The starting design is a 77-residue minibinder that lies against a helical surface of its target, a YlbF family regulator from Phascolarctobacterium.

Target sequence: MNVYDCANELAKALKESHEFKKLQEARVVLKKDAQAEELANDFIKLSSEIELAKYQKQEVDKEKEEKLQKLSSLLSLNPTAMEYLHAFMRFQMMMADITKTINDVVKEAVGE

Starting binder: SMKNLSPSEPKHKLGVRGIAKFWVDAYRKRRAAVANGAEDDEAEKRFSKEVARLAVEFLDEDDAELIAQLREIINAQ

The binder's first helix supplies most of the interface. Its Val16, Ile19 and Phe22 cover a largely nonpolar stretch of the target that includes Phe43, Leu85, Phe88 and Met89, while its Lys21 forms a salt bridge with target Glu51. The second helix runs past target His86, Arg90 and Met93.

All structures and outcomes here come from computer predictions, and none has been confirmed by experiment. Each round makes one or more swaps in the reference, the best binder so far, and is judged against it.

In round 1, what does p.Lys13Val + p.Arg30Phe + p.Ala55Trp do to the starting design?

Prediction: It ranks far worse, and the start remains the reference. Binder Lys13 and Arg30 on the first helix and Ala55 on the second only graze target Ala96, Met82 and Met93, respectively. The variant cannot be placed reliably on the target, so there are no new contacts to interpret. Tryptophan may be too bulky for alanine's space, but any of the swaps could be responsible.

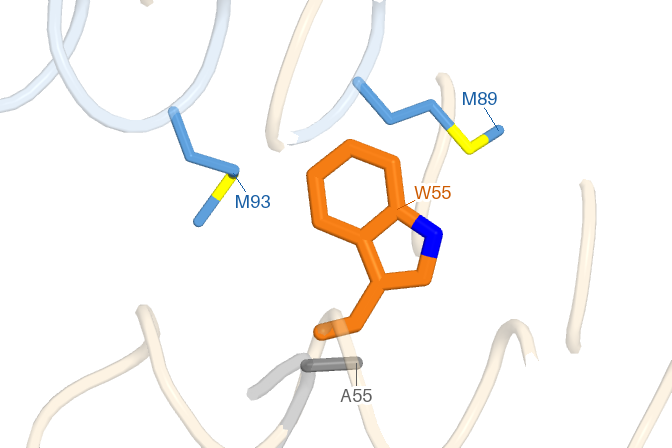
The p.Ala55Trp swap near target Met89 and Met93, with the old side chain in gray, the new one in orange and target residues in blue. Each close-up shows one of several predicted models, with close polar atoms joined by dashes; the text follows the consensus of the predictions, so the two can differ.

How does p.Leu54Glu, on the second helix, fare in round 2?

Prediction: The design ranks better and becomes the reference. Leucine rests against target Arg90 and Met93. Glutamate gives up Met93 but forms a salt bridge with Arg90 and a hydrogen bond to target His86. Because this swap comes alone, the gain belongs to it, probably because a carboxylate complements these polar neighbors as a hydrocarbon cannot.

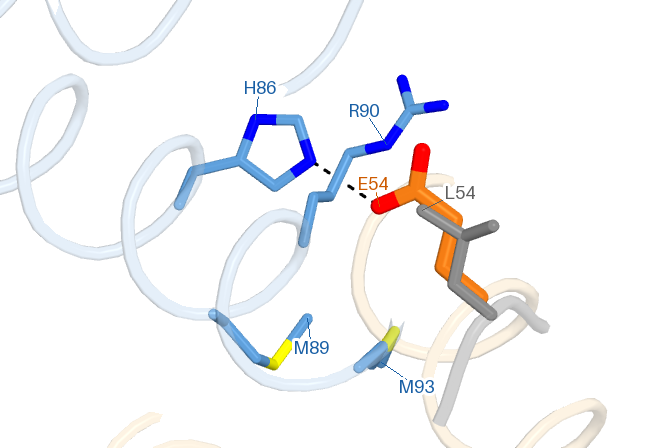
The p.Leu54Glu swap among target His86, Met89, Arg90 and Met93.

Round 3 brings p.Glu9Asn + p.Arg17Lys + p.Phe22Asn to the first helix. What follows?

Prediction: The ranking is far worse, so the swaps are dropped. Binder Phe22 reaches target Phe43, Ser72, Leu75, Ser76, Met82 and Leu85. Asparagine keeps only Phe43 of these, adding target Leu68 and a hydrogen bond to Ser47. Position 9 lets go of target Lys100 and Asn103, and position 17 of target Glu51. Removing the ring from a mostly nonpolar pocket is a likely cost, though the other losses may contribute.

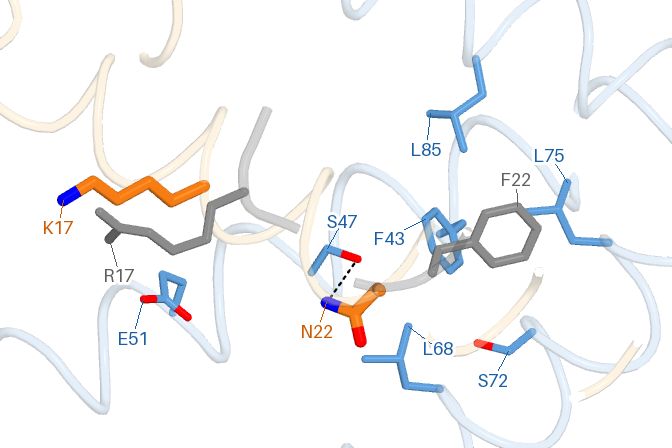
The p.Phe22Asn and p.Arg17Lys swaps, with target residues including Phe43, Ser47, Glu51 and Leu68.

What comes of p.Gly15Met + p.Lys29Leu, also on the first helix, in round 4?

Prediction: This pair ranks better and is carried forward. Binder Gly15 hardly reaches target Gln92, whereas methionine lies against Ile44, Phe88 and Gln92. Binder Leu29 stays beside target Ser73 but cannot make lysine's hydrogen bonds to Gln69 and Ser73. Methionine plausibly helps by filling space and suiting a helix better than glycine, although its effect is not isolated.

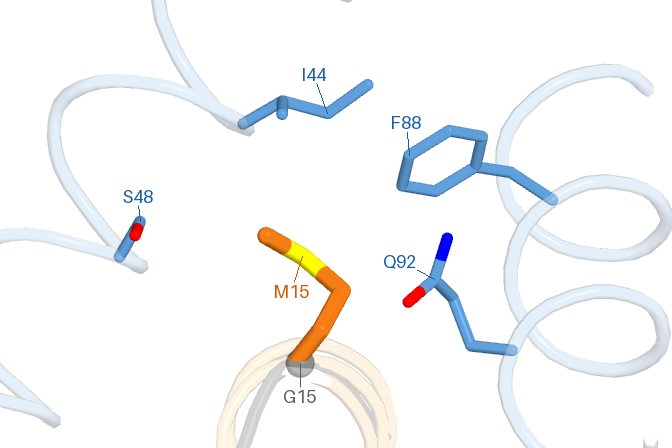
The p.Gly15Met swap beside target Ile44, Ser48, Phe88 and Gln92.

Where does p.Glu9Leu + p.Pro10Leu + p.Trp23Phe leave the design in round 5?

Prediction: It ranks better, and all three first-helix swaps join the reference. Binder Glu9 touches target Lys100, while Leu9 extends that contact to Ala96 and Thr99. Binder Leu10 meets target Tyr55 as proline does, and Phe23 retains tryptophan's target partners, Met82, Leu85 and His86. Broader nonpolar contact at position 9 or a more regular helix without proline could explain the shared gain.

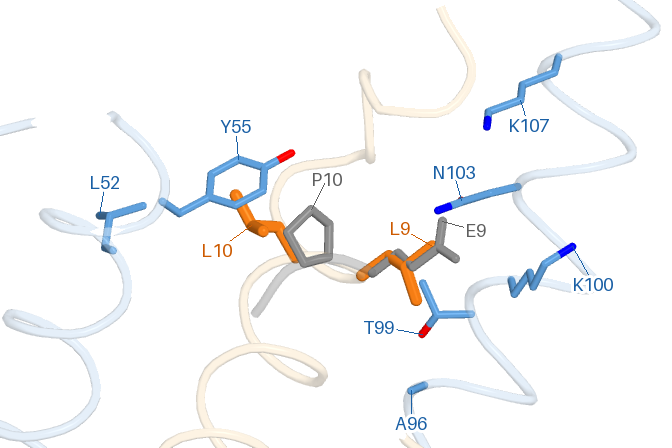
The p.Glu9Leu and p.Pro10Leu swaps, with target residues including Tyr55, Ala96, Thr99 and Lys100.

In round 6, does p.Leu9Gln + p.Leu14Met + p.Phe58Trp move the ranking?

Prediction: It stays about level, and the reference holds. Binder Gln9 trades contact with target Ala96 for a hydrogen bond to Asn103. Binder Met14 adds target Ser48 and Tyr55 to leucine's partners, Glu51 and Leu52. On the second helix, Trp58 keeps target Met93 and Ala96 and donates a hydrogen bond to Asp97. The extra contacts bring no clear advantage, and they do not reveal why.

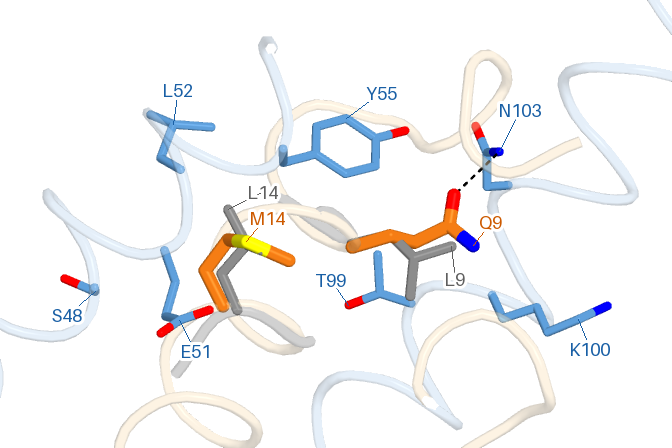
The p.Leu9Gln and p.Leu14Met swaps, with target residues including Ser48, Tyr55, Lys100 and Asn103.

What is the effect of p.Met15Lys + p.Leu29Lys + p.Phe47Met in round 7?

Prediction: Little changes, and none is kept. Binder Lys15 touches target Phe88 and Gln92 just as methionine does in the reference, perhaps through its long hydrocarbon stem. Binder Lys29 recovers the hydrogen bond to target Ser73, and Met47 reaches target Met82 and Glu83 as well as phenylalanine's partner, His86. These positions appear to accept varied chemistry.

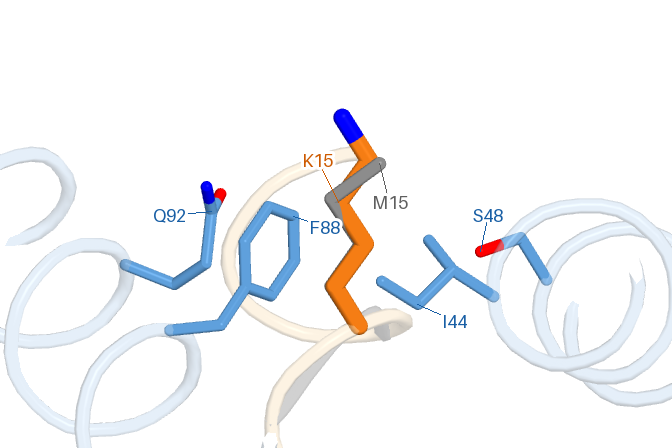
The p.Met15Lys swap near target Ile44, Ser48, Phe88 and Gln92.

Round 8 adds a hydroxyl on the second helix with p.Phe47Tyr. How does it compare?

Prediction: The two designs rank about the same, so phenylalanine stays. Tyrosine preserves the contact with target His86 and adds hydrogen bonds to that residue and to the backbone of target Met82. Polar groups must shed water to bond with each other, which may cancel the benefit here.

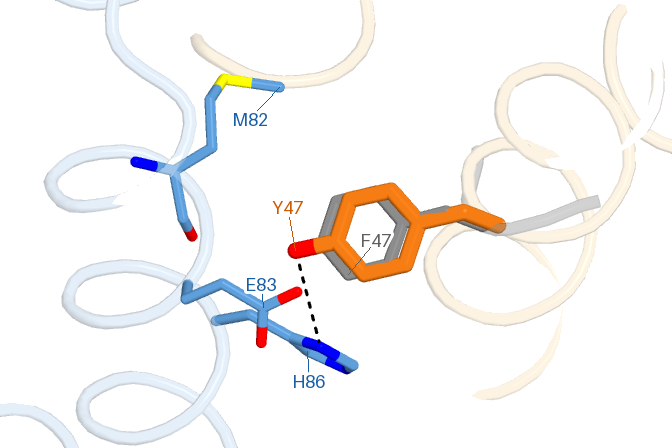
The p.Phe47Tyr swap beside target Met82, Glu83 and His86.

What happens in round 9, with p.His12Phe + p.Met15Arg + p.Phe47Tyr?

Prediction: The result is roughly a tie, leaving the reference in place. On the first helix, Phe12 loses histidine's hydrogen bond to target Gln92, keeps Met95 and Ala96, and gains Thr99. Binder Arg15 holds methionine's contacts and makes its own hydrogen bond to Gln92, while Tyr47 repeats its bonds from round 8. Gains and losses may balance, or each may simply be small.

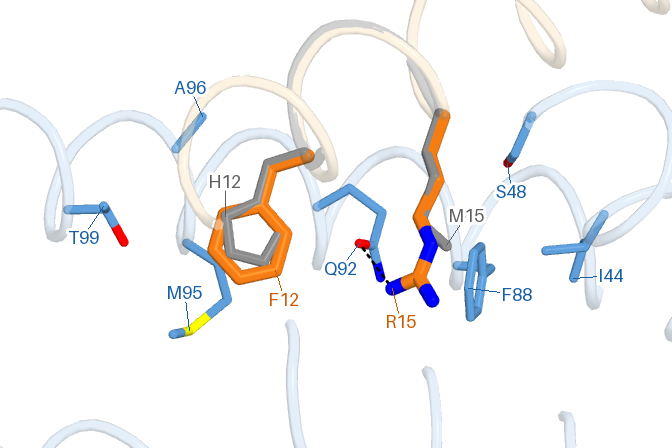
The p.His12Phe and p.Met15Arg swaps, with target residues including Phe88, Gln92, Met95 and Thr99.

How does the design respond in round 10 when p.Glu50Leu removes a charge from the second helix?

Prediction: Its rank is essentially unchanged, and the swap is not retained. Glutamate and leucine both merely brush target His86. A side chain so near the edge of the interface probably has little influence on it.

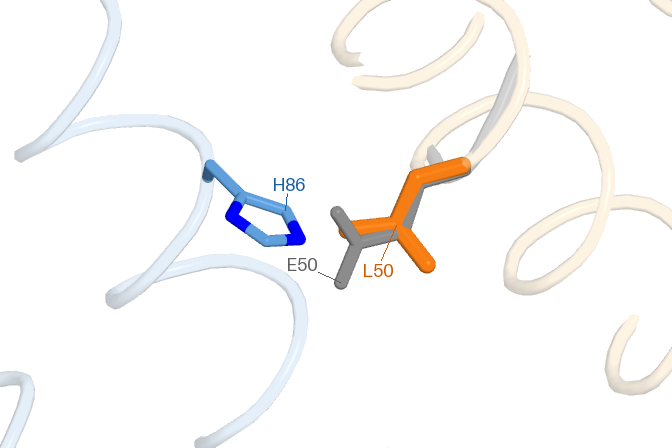
The p.Glu50Leu swap near target His86.

In round 11, what do the first-helix swaps p.Val16Arg + p.Phe22Leu produce?

Prediction: This variant ranks far worse and is set aside. Binder Val16 nestles among target Met89, Gln92 and Met93, but arginine retains only Met93. Binder Leu22 still meets target Phe43, Ser72, Leu75 and Met82, yet loses Ser76 and Leu85. A long, charged side chain may fit poorly at position 16, and leucine may underfill the pocket at 22; this round cannot separate the two.

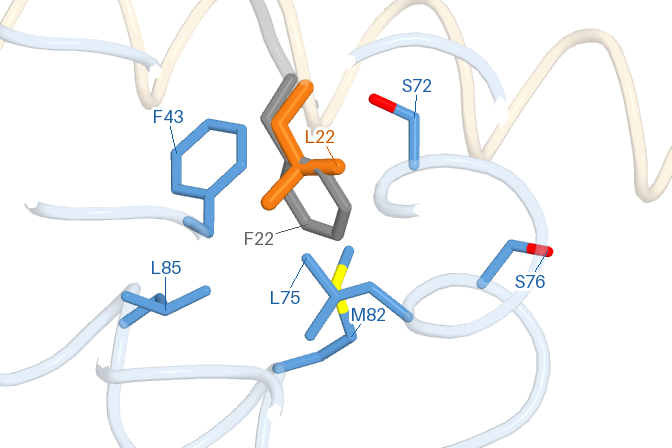
The p.Phe22Leu swap among target Phe43, Ser72, Leu75, Ser76, Met82 and Leu85.

Where does p.His12Phe + p.Met15Leu land in round 12?

Prediction: It ranks about even with the reference, which stands. Binder Phe12 again exchanges the hydrogen bond to target Gln92 for contact with Thr99, and Leu15 matches methionine against target Phe88 and Gln92. With no arginine to replace that bond this time, the result suggests it is dispensable.

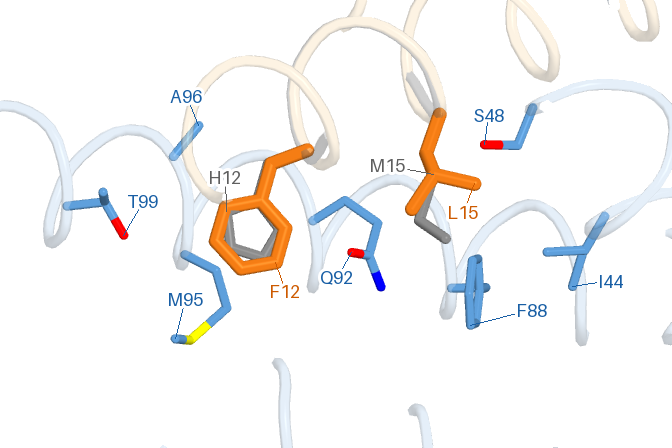
The p.His12Phe and p.Met15Leu swaps, with target residues including Phe88, Gln92, Ala96 and Thr99.

Round 13 clusters p.Ile19Met + p.Ala20Tyr + p.Phe22Ser on the first helix. What is the outcome?

Prediction: A far worse ranking leaves the reference as it is. Binder Met19 adds target Ile44 to isoleucine's partners, and Tyr20 lies against target Met89 and Met93, where alanine only skims Met89. Binder Ser22, however, keeps just target Phe43 from the ring's pocket, and binder Val16 and Phe23 also lose contacts. Added bulk nearby seems not to replace the ring, and may itself disturb the fit.

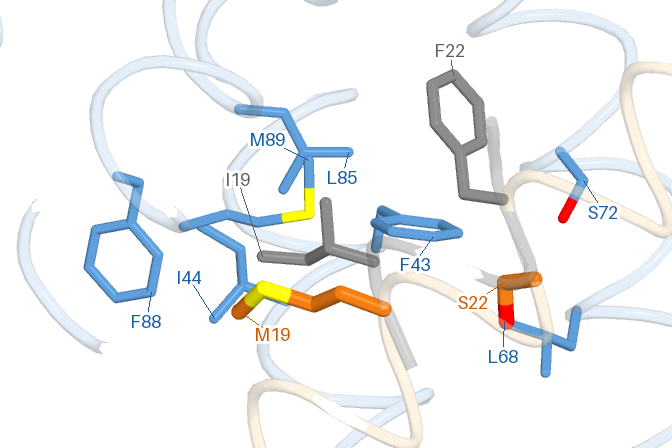
The p.Ile19Met and p.Phe22Ser swaps, with target residues including Phe43, Ile44, Leu85 and Met89.

How does p.Met15Ser + p.Phe22Ser + p.Phe58Arg perform in round 14?

Prediction: It ranks worse and is not adopted. Binder Ser15 loses target Phe88, and Ser22 again reaches only target Phe43. Binder Arg58 gives up target Ala96 while gaining a salt bridge to Asp97 and a hydrogen bond to the Met93 backbone. The new polar links apparently do not make up for the lost nonpolar contact.

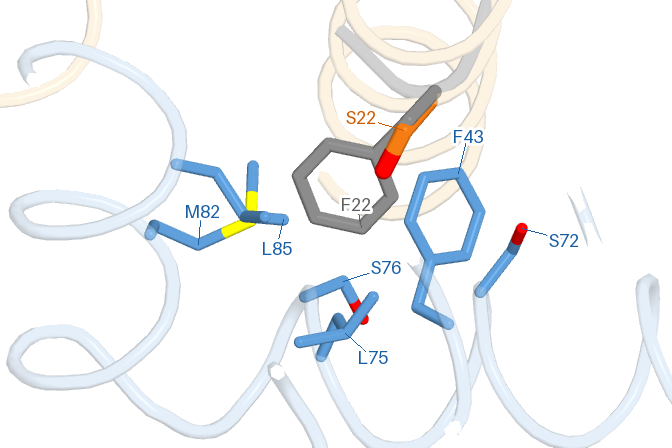
The p.Phe22Ser swap amid target Phe43, Ser72, Leu75, Ser76, Met82 and Leu85.

What does round 15 show for p.His12Phe + p.Ala20Val + p.Val51Ser?

Prediction: The combination ranks worse, so the reference is kept. Binder Phe12 touches target Gln92, Met95, Ala96 and Thr99 without histidine's hydrogen bond. Binder Val20, like alanine, scarcely meets target Met89, and Ser51 on the second helix loses valine's close contact with target His86. Since Phe12 is tolerated in other rounds, suspicion falls on positions 20 and 51, though the contacts do not settle it.

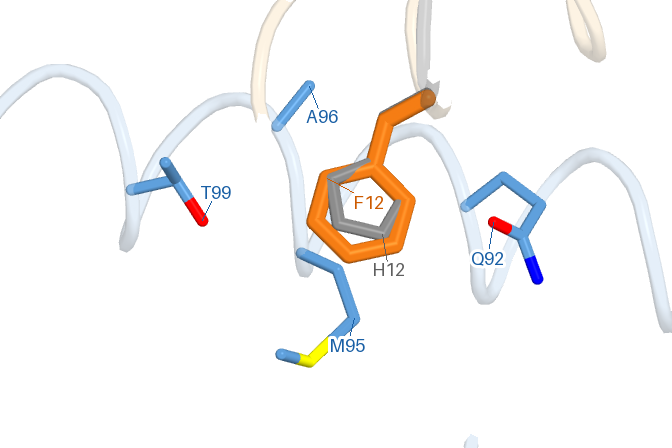
The p.His12Phe swap beside target Gln92, Met95, Ala96 and Thr99.

In round 16, how does p.Ser6Gln + p.Leu14His + p.Phe22Ser compare?

Prediction: It ranks worse than the reference and is discarded. In a binder loop, Gln6 touches target Asn103 but lacks serine's hydrogen bond to it. Binder His14 keeps target Glu51 and Leu52 and adds Tyr55, while Ser22 is once more left with target Phe43 alone. The vacated pocket is the likeliest cause, as every variant without Phe22 ranks worse or far worse.

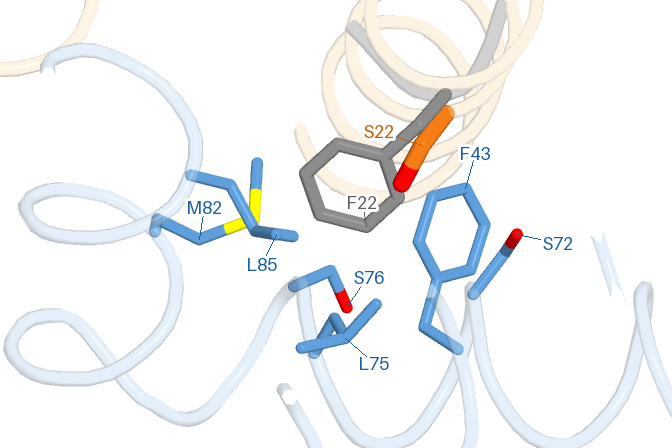
The p.Phe22Ser swap, with target residues including Phe43, Leu75, Met82 and Leu85.

The best design overall is the reference from round 5, whose interface is confidently predicted and which ranks far better than the start. It carries p.Glu9Leu + p.Pro10Leu + p.Gly15Met + p.Trp23Phe + p.Lys29Leu + p.Leu54Glu.

Final binder: SMKNLSPSLLKHKLMVRGIAKFFVDAYRLRRAAVANGAEDDEAEKRFSKEVAREAVEFLDEDDAELIAQLREIINAQ

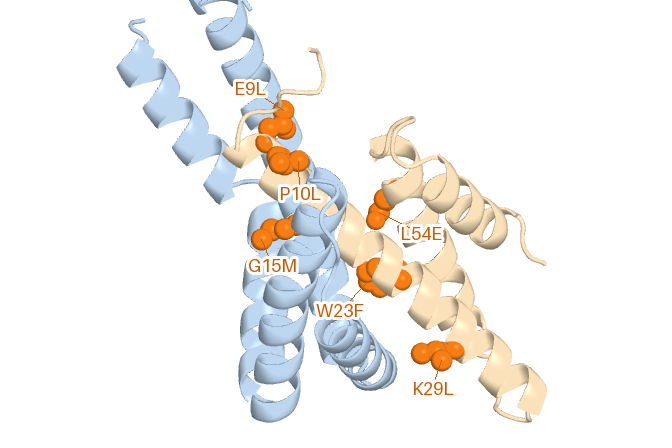
The whole final complex, with the target in pale blue, the binder in pale orange and side chains that differ from the start as orange spheres.

For this target, the predictions favor a nonpolar face on the binder's first helix. Binder Phe22 fills the pocket around target Phe43, Leu75, Met82 and Leu85, supported by binder Val16, Ile19 and Phe23. Position 15 appears to want a side chain long enough to reach target Phe88, with methionine, leucine, lysine and arginine all found in similarly ranked designs. Binder Leu9 and Leu10 belong to a favored combination. On the second helix, glutamate at position 54, facing target His86 and Arg90, gives the only gain traced to a single swap.

The predictions argue against replacing Phe22 with smaller or polar residues, although that change is never tested alone. They also disfavor combinations containing Arg16, Trp55, Ser51 or a larger residue at binder position 20. Extra hydrogen bonds from positions 9, 47 or 58 bring no evident gain in predicted binding, so the modelled priority is to keep the nonpolar center filled and pair target Arg90 with an acidic side chain.